Scientist: The target is the DUF4351 domain-containing protein from Rosistilla oblonga, possibly just one domain of it.

Target sequence: MPTIAEEWKEEGRQEGRQEGRQEGAMIGQVLAYQQFLGRPTSGEEALLAMESGELRALFQQLDAEFRKLRR

Starting binder: SEEEEEEIKDYKEDIQANIDFIKLLIDYLRDKVDDSDDPDSDKGKKKRKKLKKLEKKANKIEKLAKKSKDLDELRDLLAAAIEIIKELVKIHN

A model of the two together, with the target as the first chain:
Amino acid sequence: MPTIAEEWKEEGRQEGRQEGRQEGAMIGQVLAYQQFLGRPTSGEEALLAMESGELRALFQQLDAEFRKLRR
Amino acid sequence: SEEEEEEIKDYKEDIQANIDFIKLLIDYLRDKVDDSDDPDSDKGKKKRKKLKKLEKKANKIEKLAKKSKDLDELRDLLAAAIEIIKELVKIHN
């Protein structure tokens, strides 16, 4: 039977795996772009629930709009 | 291991993307200060100082990430970059 520390380590590793890390960073960028563009902000929880393809598409849309704003 | 080396590479790519994003936001915020009604006010000068400090911090994160092979260090550097983005949002708001 694994110890509590081993269970926490495994849970942390799974939650912090590459998808969670990359989505966390992109979520921050999406939220920042929404604020800079004066758009309604999504909740962090709502963005966490998005499929990674949907999150990436949202980011790419906001990124393109922000760059158009930059003259 | 190959899995660890790939994870290191992924972290470095994520950090670099956030650094590039930070610099983009800083450039935008500098332009907004320069185009404001009173760019040389105390408020404008304070914003420029904050932006300069955050840019130096981002450059330090970028430099450390490029040479790192330590996943714990890279995780901390990514978190630090994300915190800079949050500070930039506060400056904008």

Colleague: The structures and effects on binding discussed here all come from computation, not experiment.

Scientist: If the binder were built with Y11D, would it beat the starting design?

Colleague: Probably not; they are predicted to be even. Y11, on the binder's first helix, rests against target R21, while aspartate finds no lasting partner. The salt bridge to target R70 also passes from binder D31 to D27. The tyrosine seems dispensable, and the starting design remains the parent.

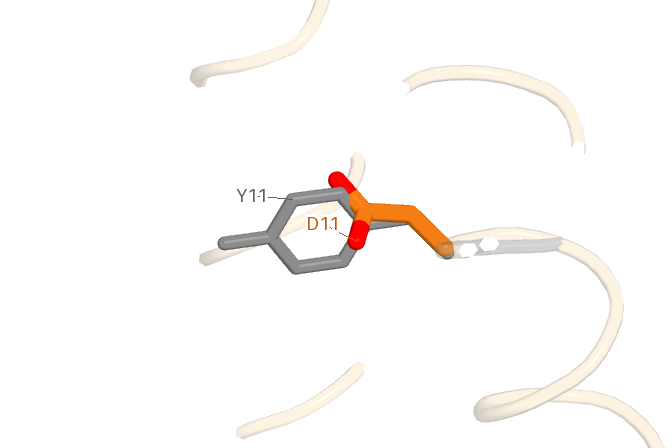
Y11D, with no target residue near enough to draw; close-ups show old side chains in gray, new ones in orange and target residues in blue. Only one of the repeated predictions is pictured each time, with dashes for its possible hydrogen bonds; only those that persist from model to model count as bonds in the text.

Scientist: How does L25V+Y28F compare with the parent?

Colleague: It is predicted to underperform the parent. Before the change, both first-helix residues lie against target F36 and F66, and Y28 also reaches R70. The variant has no reliable placement. A shorter side chain at 25 or the missing hydroxyl at 28 could be responsible.

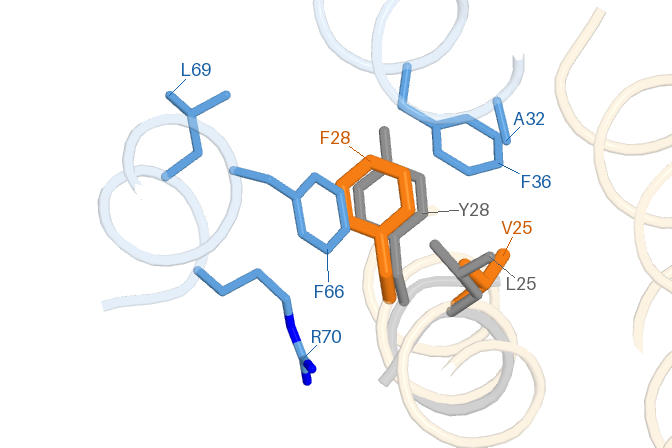
L25V+Y28F with target A32, F36, F66, L69 and R70.

Scientist: Is Y11D+V89H neutral for binding?

Colleague: No, it is predicted to be detrimental, and its binding position is uncertain. Since Y11D alone changes little, suspicion falls on V89H. That third-helix valine sits against target A32, where a larger, polar ring may fit poorly.

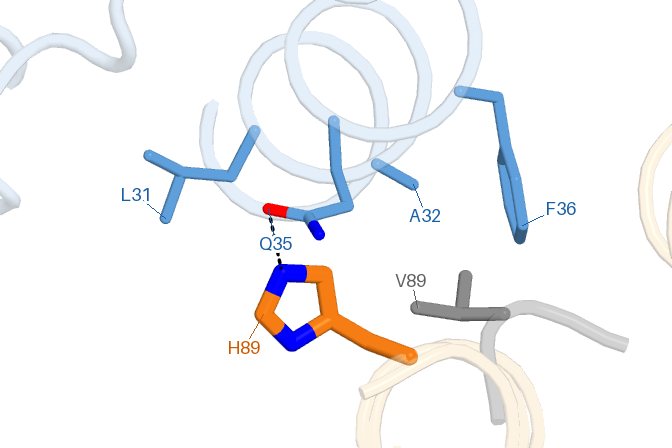
V89H with target L31, A32, Q35 and F36.

Scientist: Is E7V+L25F likely to strengthen binding?

Colleague: No, it is predicted to weaken it. Valine cannot make the salt bridge from binder E7 to target R21, and phenylalanine might crowd target F36 and F66. With no trustworthy complex and both mutations together, the cause stays open.

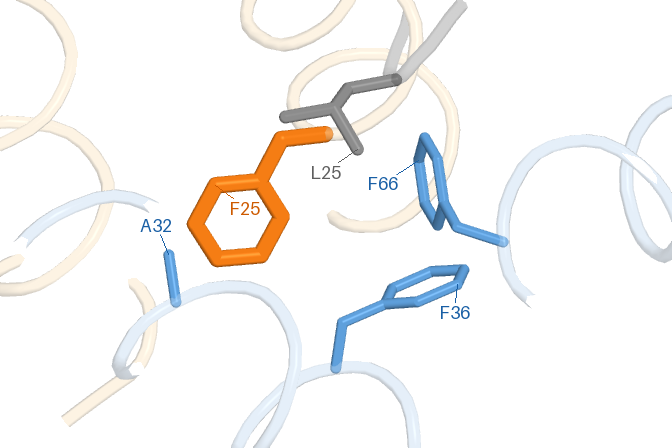
L25F with target A32, F36 and F66.

Scientist: Would a design with Y11H beat the parent?

Colleague: Probably not; expect a tie. Like aspartate, histidine loses steady touch with the target. Binder D10 forms a salt bridge with target R21, perhaps compensating, while binder N18 loses its hydrogen bond to target Q29.

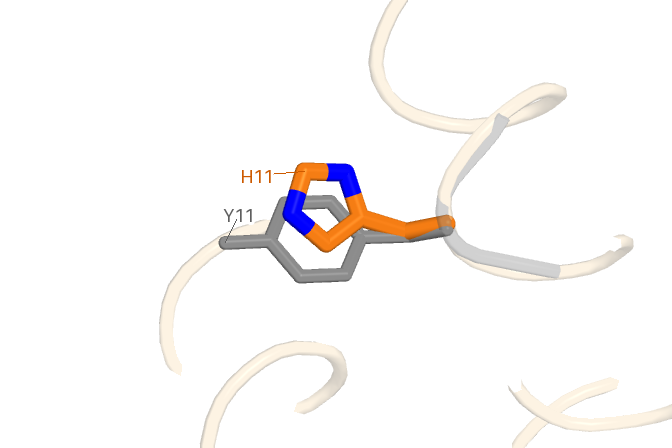
Y11H, with no target residue in drawing range.

Scientist: How do you rate A17L+L24S?

Colleague: It is expected to match the parent. Position 17 only grazes target Q29, as alanine or leucine. Further along the first helix, position 24 trades nonpolar contact with target Y33 and F66 for a hydrogen bond to R70. Binder D31 loses its salt bridge and V89 gains contact with target F36, so gains and losses may cancel.

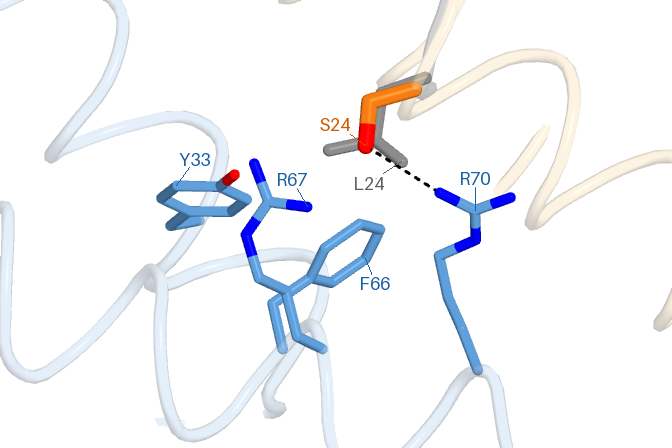
L24S with target Y33, F66, R67 and R70.

Scientist: Is L88E a neutral change?

Colleague: Yes, it is predicted to be. Leucine and glutamate at this third-helix position both just brush target F36, so there seems little contact to lose.

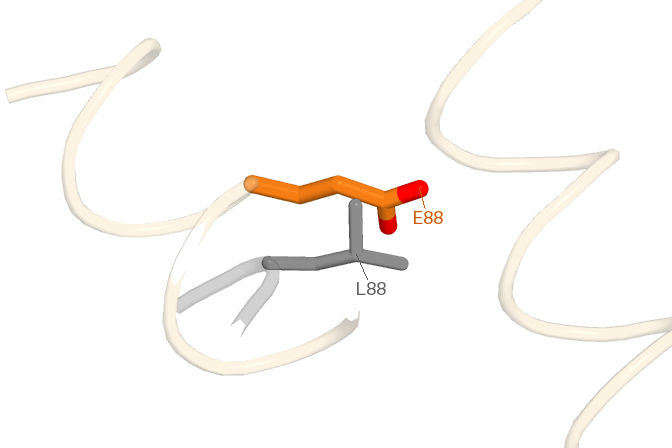
L88E, with no target residue close enough to show.

Scientist: Is I82L likely to help?

Colleague: No, it is probably neutral. I82, on the third helix, has only a faint contact with target A25, and leucine lets it go at no apparent cost.

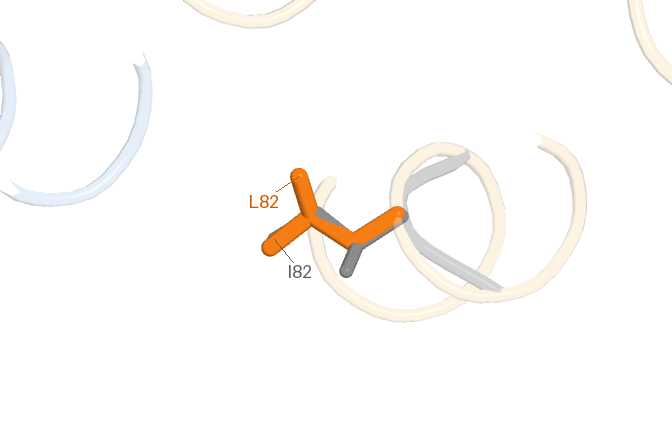
I82L, with no target residue near enough to appear.

Scientist: Would A17S be expected to bind the target better than the parent does?

Colleague: Yes, that is the prediction. Alanine hardly reaches target Q29, but serine hydrogen-bonds to it, and binder V89 picks up target F36. A small hydroxyl plausibly suits the glutamine amide, which neither alanine's nor leucine's side chain can hydrogen-bond to. This design becomes the parent.

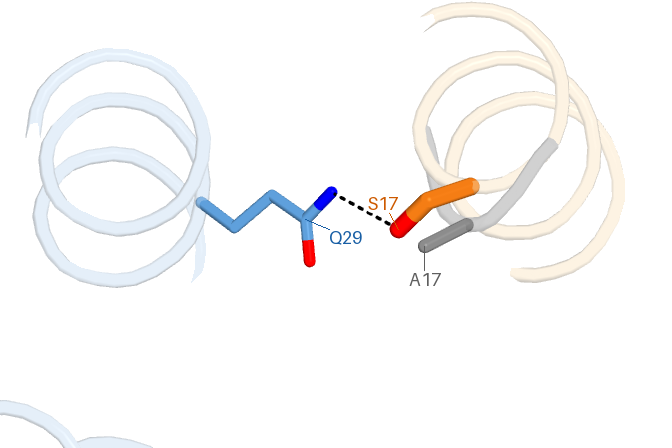
A17S with target Q29.

Scientist: How does L88K fare against that parent?

Colleague: It is predicted to fall far behind, with no dependable binding position. The leucine's marginal contact with target F36 doesn't explain this, since glutamate is tolerated. The positive charge might matter, but that is a guess.

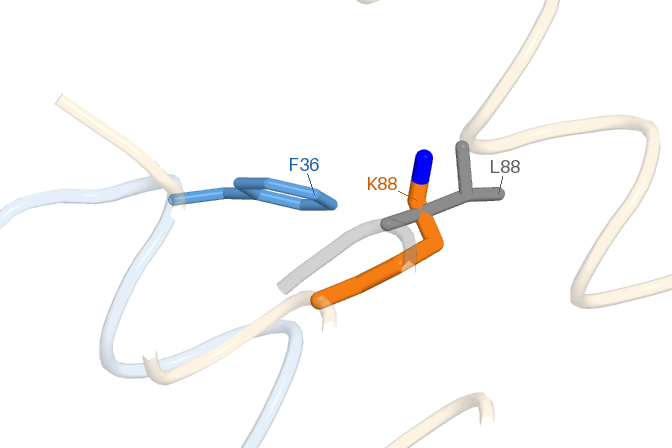
L88K with target F36.

Scientist: Is F21T neutral?

Colleague: No, it is predicted to be highly beneficial. F21, in the middle of the first helix, lies against target Q29, A32 and Y33. Threonine stays against Q29 and Y33 and hydrogen-bonds to both. Binder N18, L25 and L78 gain contact with target Q29, Y33 and A25 respectively, though V89 loses Q35 and F36. The smaller residue may let the helices settle closer while satisfying polar groups. This is the new parent.

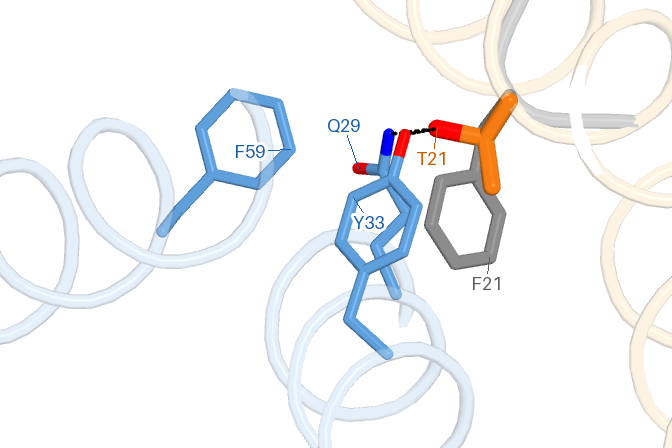
F21T with target Q29, Y33 and F59.

Scientist: Is L88W+V89E likely to strengthen binding?

Colleague: No, it is expected to weaken it greatly, and no convincing complex emerges. Glutamate would put a charge where V89 meets nonpolar target A32, and tryptophan adds bulk near target F36. Either could be at fault.

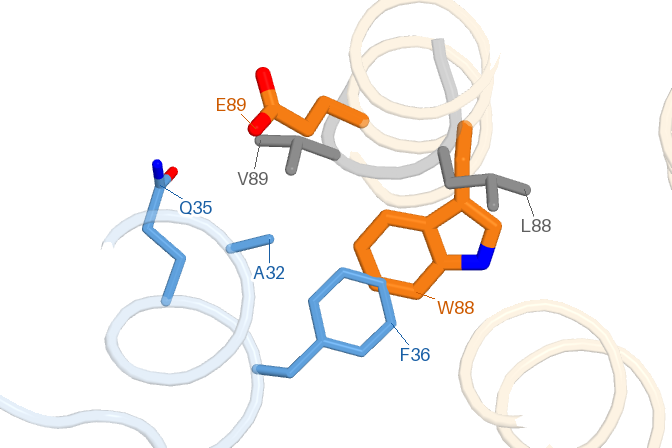
L88W+V89E, laid onto the parent's pose, with target A32, Q35 and F36.

Scientist: Would an R48L variant outdo the parent?

Colleague: Probably not; they should be level. Position 48 is on the binder's second helix, and neither residue engages the target steadily. Binder Y28 gains contact with target R70, with no evident benefit.

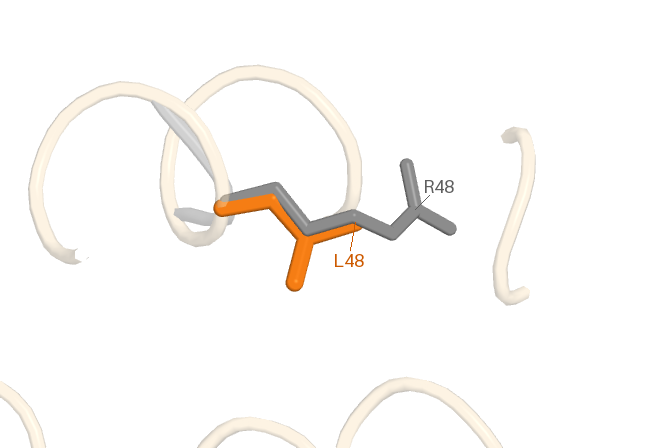
R48L, with no target residue within drawing distance.

Scientist: What is your assessment of L25R?

Colleague: It probably underperforms the parent by a wide margin. L25 nestles among target Y33, F36 and F66, and with arginine the binder has no clear placement. Burying a long, charged side chain in that aromatic patch is likely costly.

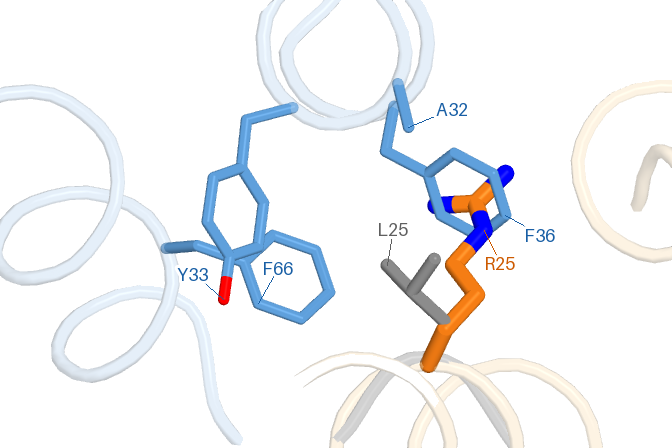
L25R with target A32, Y33, F36 and F66.

Scientist: Does N18T leave binding unchanged?

Colleague: No, the prediction is that it hurts. Binder N18 both hydrogen-bonds to target Q29 and lies against it. Threonine keeps a hydrogen bond but loses the close fit, and the backbone bond from binder S17 to Q29 disappears. Asparagine's shape seems to matter as well as its polarity.

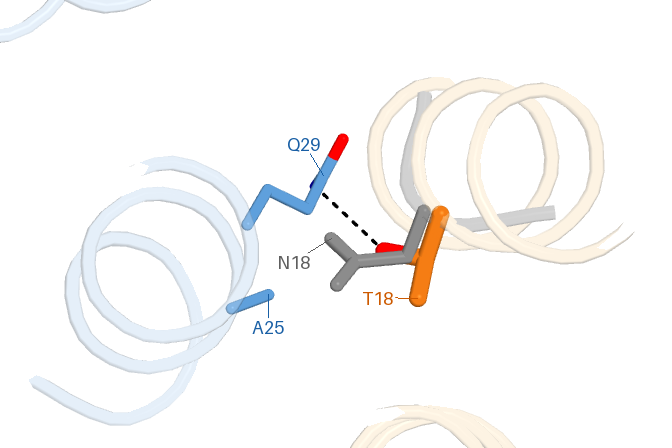
N18T with target A25 and Q29.

Scientist: Is I82A+H92L likely to improve binding?

Colleague: Yes, it is predicted to. Alanine keeps the contact I82 now has with target A25. Near the end of the third helix, H92 touches target F36, while leucine covers both Q35 and F36. Binder Y11 and L78 gain contact with target Q22, though T21 sits less closely against Q29. Leucine may suit the aromatic ring better, but the credit can't be divided. Both mutations enter the parent.

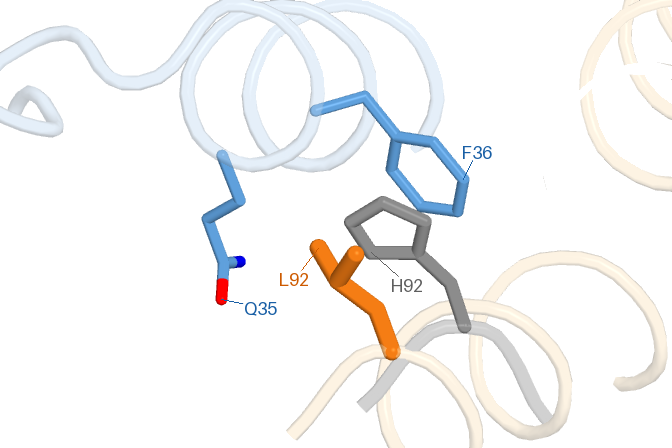
H92L with target Q35 and F36.

Scientist: If T21I+E83A were built, would it beat the parent?

Colleague: Probably not; it is expected to fall far short. Isoleucine touches target Q29, Y33 and F59 but cannot make threonine's hydrogen bonds. The binder shifts, Y11 and D14 move from target Q22 to R21, and S17 loses its backbone bond to Q29. Position 83, on the third helix, has no lasting target contact either way. That points to T21I, consistent with phenylalanine's poorer showing there, though E83A isn't tested alone.

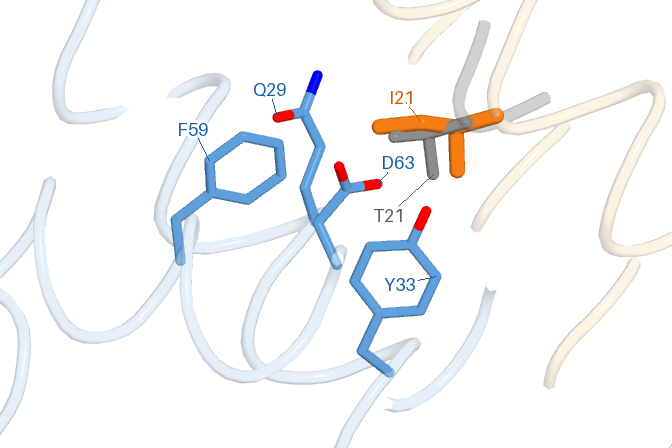
T21I with target Q29, Y33, F59 and D63.

Scientist: Which design is best overall?

Colleague: The one carrying A17S+F21T+I82A+H92L. It is predicted to bind far better than the starting design, with a confidently modelled interface.

Final binder: SEEEEEEIKDYKEDIQSNIDTIKLLIDYLRDKVDDSDDPDSDKGKKKRKKLKKLEKKANKIEKLAKKSKDLDELRDLLAAAAEIIKELVKILN

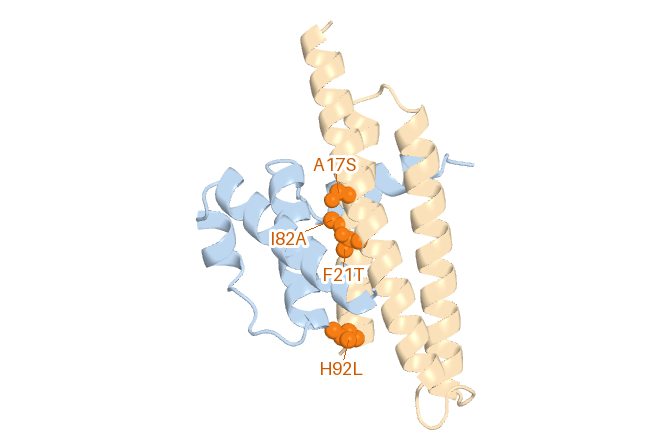
The final complex, with the target pale blue, the binder pale orange and side chains that differ from the start as orange spheres.

Scientist: What does this target want from a binder?

Colleague: The predictions favor a polar cluster beside a nonpolar patch. On the binder's first helix, S17, N18 and T21 hydrogen-bond to target Q29, and T21 also bonds to Y33. That suggests small hydroxyl residues at 17 and 21 and asparagine at 18. Next to them, L25, Y28 and L29 cover the target's aromatic surface around F36, with leucine preferred at 25. At the ends, binder D14 hydrogen-bonds to target Q22 and D31 pairs with target R70.

On the third helix, the favored design uses small or medium nonpolar side chains: L78 and A82 against target A25, V89 against A32, and L92 against Q35 and F36. Binder positions 11, 24 and 48 look more forgiving. The predictions argue against arginine at 25, lysine at 88 and threonine at 18, and less directly against large nonpolar residues at 21 and polar or charged ones at 89.